# Reviewing nanobody edits against a DUF4258 domain-containing protein

The target is a DUF4258 domain-containing protein, possibly a single domain of it. Its site combines a strand surface, neighbouring loops and helices.

Target sequence: MIVESIRLRRKIKEKIETKHSITLIEIEKVLLENNPKFRKAKDCFIGMGLWKRHLTIFFNYNAKVKEAGIITAYPSSKWQIKLYKQMK

Starting nanobody (118 residues): QVQLVQSGGGLVQAGGSLRLSCAASVRLDDLPFVGWYRQAPGKQRELVADINSDGSPFYADSGKGRFTISRDNAKNTVYLQMNRLKPEDTAVYYCHAEGLRGPPPEAWGQGTQVTVSS

Predicted complex (target, then binder):
Amino acid sequence: MIVESIRLRRKIKEKIETKHSITLIEIEKVLLENNPKFRKAKDCFIGMGLWKRHLTIFFNYNAKVKEAGIITAYPSSKWQIKLYKQMK
Amino acid sequence: QVQLVQSGGGLVQAGGSLRLSCAASVRLDDLPFVGWYRQAPGKQRELVADINSDGSPFYADSGKGRFTISRDNAKNTVYLQMNRLKPEDTAVYYCHAEGLRGPPPEAWGQGTQVTVSS
Repeated sequence: MIVESIRLRRKIKEKIETKHSITLIEIEKVLLENNPKFRKAKDCFIGMGLWKRHLTIFFNYNAKVKEAGIITAYPSSKWQIKLYKQMK
Repeated sequence: QVQLVQSGGGLVQAGGSLRLSCAASVRLDDLPFVGWYRQAPGKQRELVADINSDGSPFYADSGKGRFTISRDNAKNTVYLQMNRLKPEDTAVYYCHAEGLRGPPPEAWGQGTQVTVSS
């Protein structure tokens, strides 16, 4: 999977910034650049990666334009980081 | 809150097999992170295996080739089949899950002792 752009709606942006101080720039750096690892959830995808801190990002993926529509994001748990480090 | 109830541990001779079970209080489809960890006395809790929502497994090196993680969505249960057990596999085994969307609460099973005698 390759992500080329991010869709971040205002309501979700405000929630993520208020709860976790996560900005669009952090999400872009994790999903577009810094060796993200992806897995499928029930109705969405999960991206995990490290830029300045390790993030777990839930998103809908539009394969036609390679766009990730952000559902939520938060700092990864230590267990998610352990899993990420062992994924190839 | 997600509850995880474990069964299946015990004492076994080296070379033997055990199957661990972990029943979740929610549908497994709602648990994008579910798997098994273990902790030997004096050691840190370590990943053993993880299973994706699509059934794709991941194995840490310690059990690769000997352990199999699987899921039964109808029973909301995750399994760890452990074959060719070694004394080094002696530990408390914990089922672990983290939910969708978050920050999700993490949940741990109560732990089950696995003891492998030589």

Numbering is sequential along each chain, with no antibody scheme. All structures and binding effects here come from computation, not measurement. Each variant is built on the incumbent, the best design so far, and compared with it.

## G99->D and P104->A

Together, these CDR3 edits are predicted to be strongly unfavorable for binding. In the starting design, P104 rests on target Y74 and G99 has no consistent contact. The variant has no reliable pose, so neither edit can be singled out.

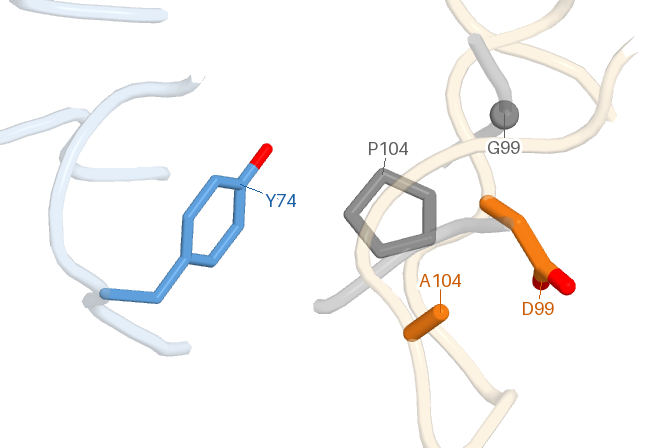
G99->D and P104->A beside target Y74, with old side chains gray, new ones orange and target residues blue. Only one of the repeated predictions is pictured each time, with dashes for its possible hydrogen bonds; the text counts only contacts that most of the models share.

## F33->P and E98->Q

The modelled interface after these edits is far less stable. F33 in CDR1 lies against target R39, I46, M48, T56, Q80 and L83, while E98 in CDR3 hydrogen-bonds to target S77 and Q80. The variant cannot be placed confidently; losing the ring, the charge or both could be responsible.

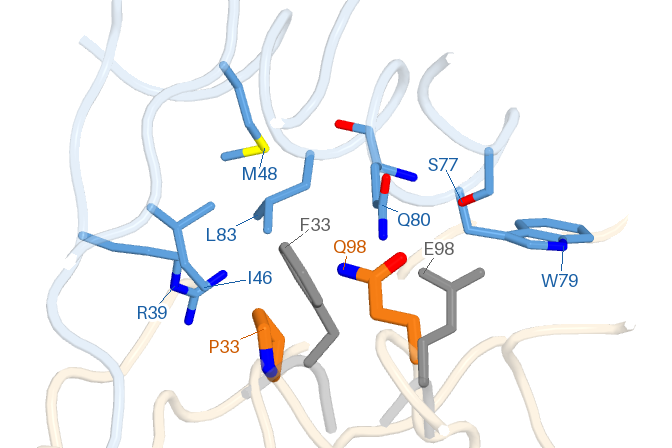
F33->P and E98->Q laid onto the incumbent's pose, with target R39, I46, M48, S77, W79, Q80 and L83.

## S53->D

Judged against the incumbent, this CDR2 edit confers diminished predicted binding. Serine touches target A41. Aspartate keeps that contact, reaches target K42 and hydrogen-bonds to its backbone, though without a salt bridge. These added contacts do not explain the loss.

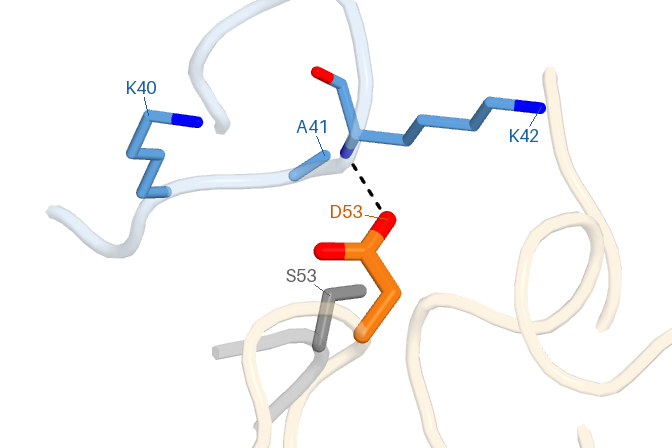
S53->D with target K40, A41 and K42.

## N52->R and F58->M

This CDR2 pair greatly destabilizes the computed complex. Binder N52 sits against target R39, and binder F58 covers target L83, Q86 and M87. No dependable pose remains. An arginine beside R39 could be repelled, but its effect is not separated from the methionine's.

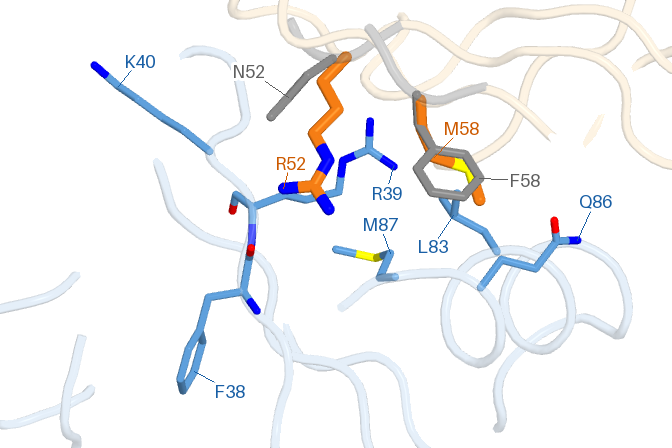
N52->R and F58->M laid onto the incumbent's pose, with target F38, R39, K40, L83, Q86 and M87.

## F33->L

Swapped into the incumbent, F33->L severely impairs predicted binding and leaves the pose unresolved. Leucine is still hydrophobic, so the patch around target I46, M48 and L83 probably needs the size and flat face of the phenylalanine ring.

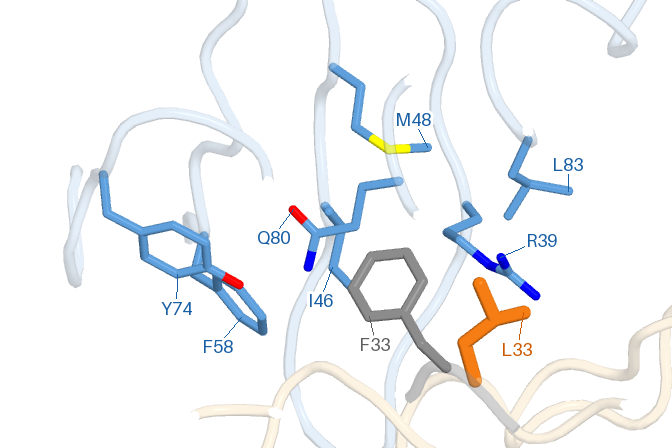
F33->L laid onto the incumbent's pose, with target R39, I46, M48, F58, Y74, Q80 and L83.

## G102->D

Predicted binding under this CDR3 edit is improved. Glycine only grazes target T72 and Y74. Aspartate settles against target K19, H20 and Y74, forming a salt bridge and a backbone hydrogen bond with K19 and a hydrogen bond with H20. Its negative charge seems well suited to this basic spot. The variant becomes the incumbent.

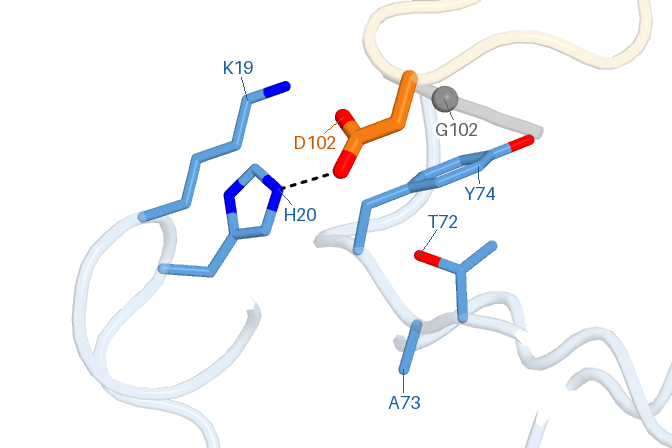
G102->D with target K19, H20, T72, A73 and Y74.

## P32->A and G99->M

These edits are unfavorable for predicted binding. P32 in CDR1 leans on target F58, whereas alanine only brushes target R39 and I46. Methionine at 99, like glycine, finds no steady partner. Binder D102 gains a hydrogen bond to target T72 but loses its packing against K19, hinting that CDR3 shifts.

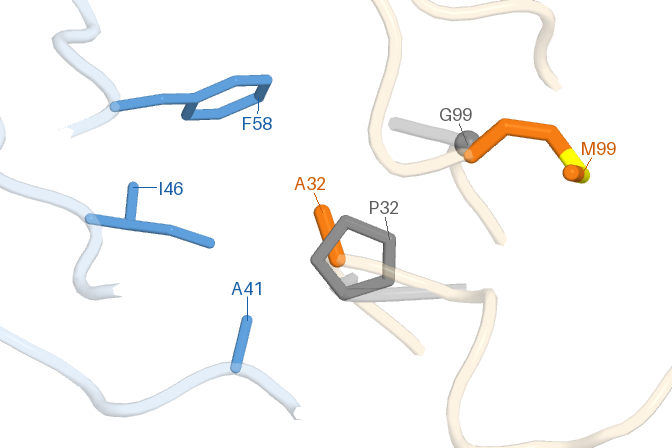
P32->A and G99->M with target A41, I46 and F58.

## P104->I

The modelled interface after P104->I is less stable. Isoleucine meets target Y74 as proline does, but binder E98 loses its packing against target Q80. Proline's rigidity may hold CDR3 in shape, something a hydrophobic contact alone would not replace.

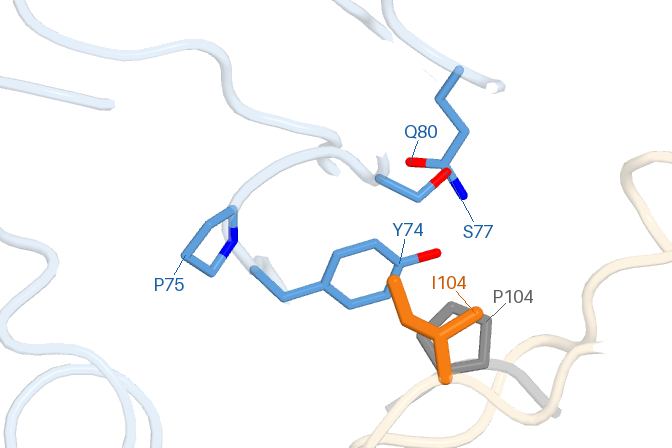
P104->I with target Y74, P75, S77 and Q80.

## F58->Y and P104->S

Against the incumbent, this pair confers greatly diminished predicted binding. Tyrosine keeps phenylalanine's contacts with target L83, Q86 and M87 and adds a hydrogen bond to the Q86 backbone. Serine still touches target Y74. The contacts offer no explanation; losing the proline may contribute, but the tyrosine is untested alone.

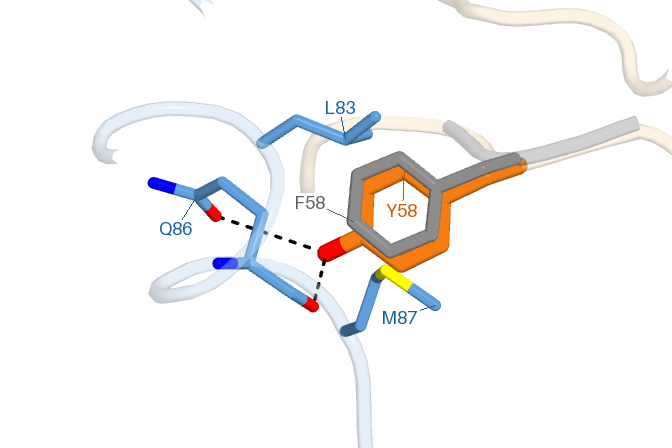
F58->Y with target L83, Q86 and M87.

## E98->M and P104->G

The computed outcome is a sharply destabilized complex. Methionine touches target S77 and Q80 but cannot make glutamate's hydrogen bonds, and glycine gives up proline's steady contact with target Y74. Either loss, or a looser CDR3, could account for the result.

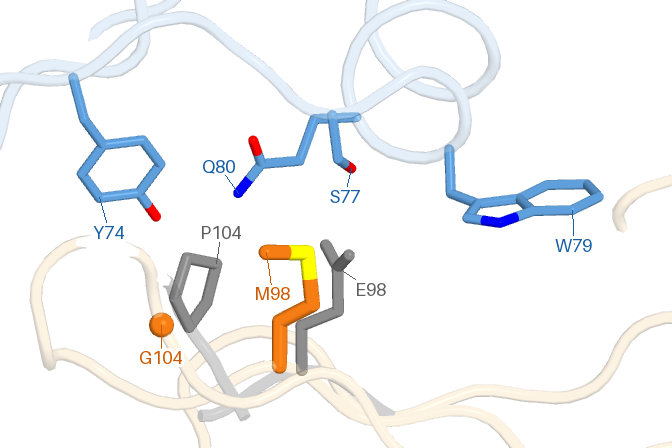
E98->M and P104->G with target Y74, S77, W79 and Q80.

## E98->D

Introduced into the incumbent, E98->D impairs predicted binding. Aspartate retains the hydrogen bonds to target S77 and Q80 but no longer packs against Q80. Binder F33 regains its earlier contact with target T56, and the G99 backbone bonds to target Y74, yet these do not compensate. Glutamate's reach appears to matter.

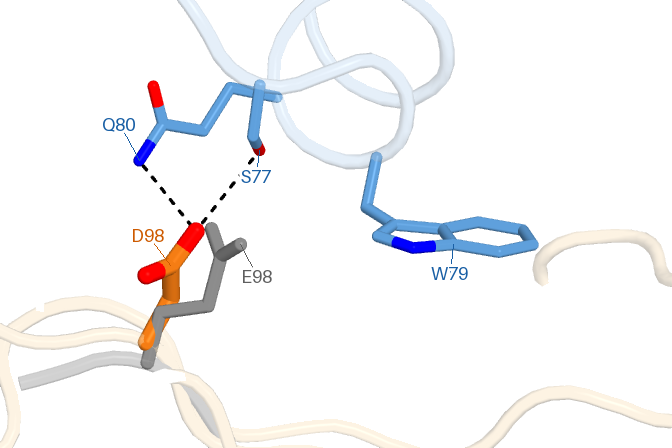
E98->D with target S77, W79 and Q80.

## R101->T

Binding under this CDR3 edit is predicted to improve. Both residues only skim target Y74, so the effect is probably indirect, perhaps from removing a positive charge near a basic surface. Binder D29 gains a salt bridge to target K42 and F33 meets target T56, while L100 loses its packing on target F58. This edit is carried forward alongside D102.

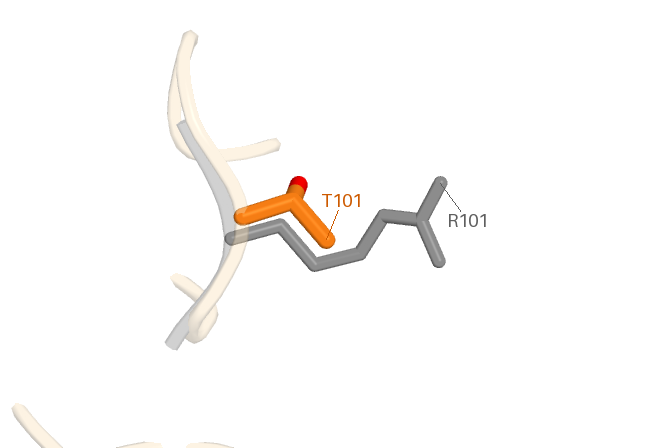
R101->T, with no target residue close enough to be drawn.

## D102->S

D102->S is highly unfavorable for predicted binding. Serine keeps the backbone hydrogen bond to target K19, the hydrogen bond to H20 and the contact with Y74. It loses the salt bridge and the packing against K19 and H20, which suggests that aspartate's charge and fit supply much of its benefit.

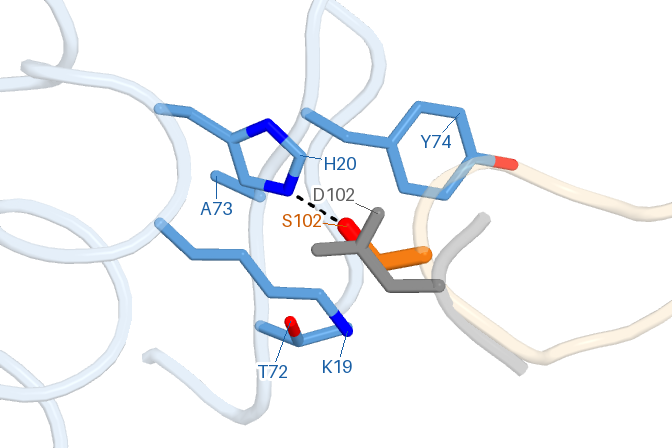
D102->S with target K19, H20, T72, A73 and Y74.

## P32->A

The modelled interface after P32->A is about as stable as before. Alanine here keeps proline's contact with target F58, and binder S53 gains a hydrogen bond to the target K40 backbone. This points to G99->M in the earlier pairing's loss, although the incumbent has since changed. P32 stays.

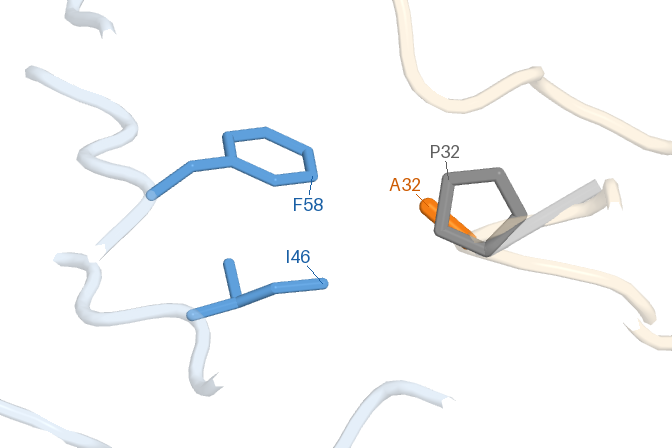
P32->A with target I46 and F58.

## F33->N and E106->L

Compared with the incumbent, these edits confer far weaker predicted binding. Asparagine puts a small polar group where F33 covers a largely hydrophobic patch, and leucine cannot make the hydrogen bond from E106 in CDR3 to target W79. No trustworthy pose emerges, and the two effects cannot be separated.

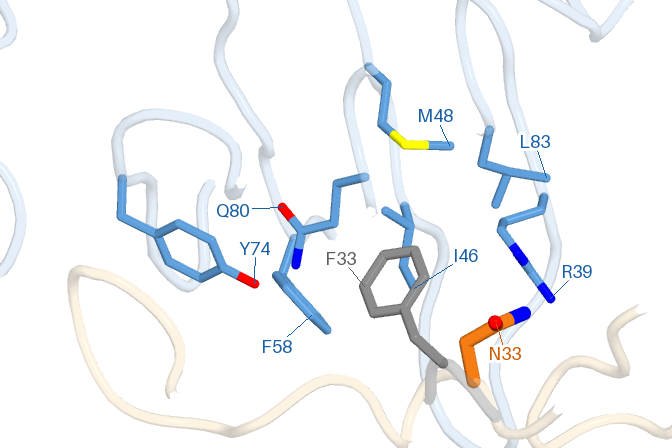
F33->N laid onto the incumbent's pose, with target R39, I46, M48, F58, Y74, Q80 and L83.

## F58->V and L100->G

This pair stabilizes the computed complex. Valine touches target L83, Q86 and M87 as phenylalanine does, and glycine in CDR3, like leucine, only grazes target F58. The salt bridge to target K42 passes from binder D29 to D30, and hydrogen bonds form from the binder P32 backbone to target R39 and from S53 to the target K40 backbone. Binder F33 loses contact with R39 and T56. Smaller side chains may let the nanobody reseat, but neither edit is isolated. Both are carried forward.

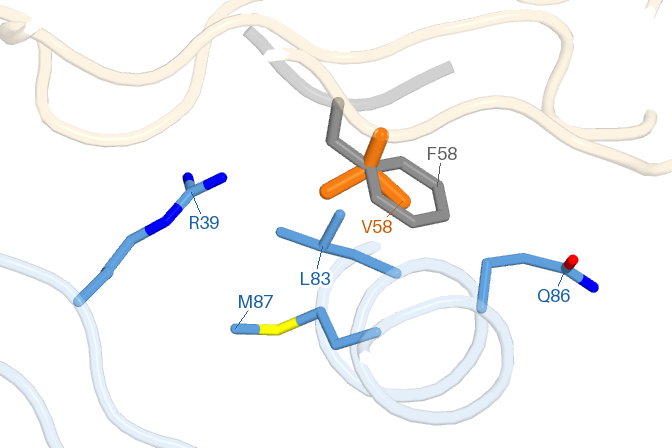
F58->V with target R39, L83, Q86 and M87.

## D50->F and P104->L

Swapped into the incumbent, these edits badly impair predicted binding. D50 in CDR2 forms a salt bridge with target R39 and touches L83, while P104 rests on target Y74. The variant has no credible pose; losing the charge pair, adding bulk and replacing the proline are all possible causes.

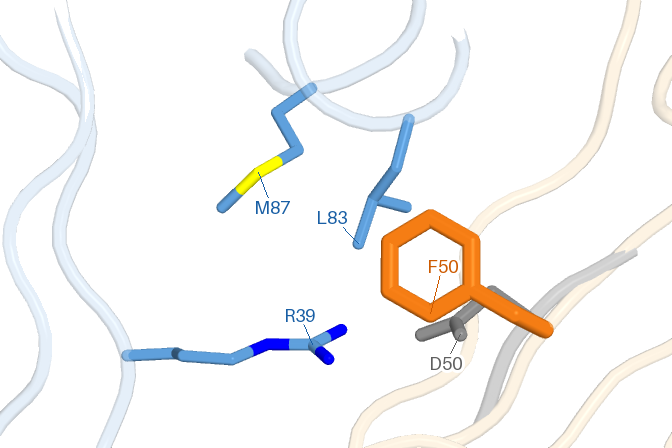
D50->F laid onto the incumbent's pose, with target R39, L83 and M87.

## The resulting design

The best design carries F58->V, L100->G, R101->T and G102->D. Its predicted binding is far better than the starting design's, and its interface is modelled with confidence.

Final sequence: QVQLVQSGGGLVQAGGSLRLSCAASVRLDDLPFVGWYRQAPGKQRELVADINSDGSPVYADSGKGRFTISRDNAKNTVYLQMNRLKPEDTAVYYCHAEGGTDPPPEAWGQGTQVTVSS

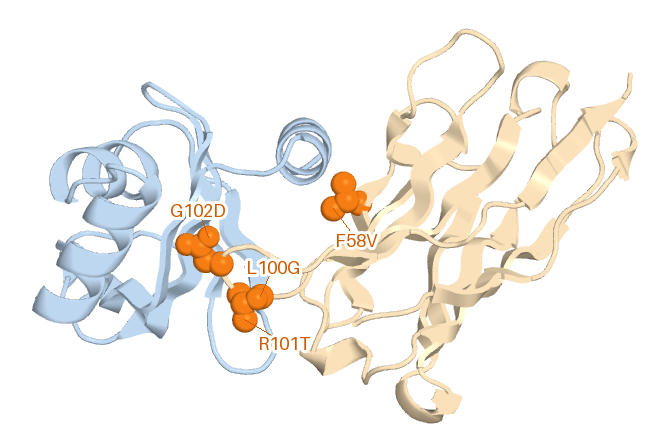
The whole final complex, with the target pale blue, the binder pale orange and side chains that differ from the start as orange spheres.

## What this target wants from a binder

The predictions favor a hydrophobic centre flanked by well-placed acidic side chains. Binder F33 supplies a ring against target I46, M48 and L83, and even leucine is a poor substitute. Binder Y37, R45, H96, E106 and W108 surround target W79, though none is tested alone. Position 58 can meet target L83, Q86 and M87 without a ring, at least alongside G100.

Among the acids, the clearest preferences are aspartate at binder 102, facing target K19 and H20, and glutamate at 98, reaching target S77 and Q80. Binder D50 and D30 pair with target R39 and K42, although their individual worth is unknown. In CDR3, the predictions also favor proline at 104 against target Y74 and threonine over arginine at 101.

They argue against replacing F33 or P104, shortening E98 or neutralizing D102, and more tentatively against enlarging G99. Extra acids or hydrogen bonds are no guarantee: S53->D adds both and still lowers predicted binding.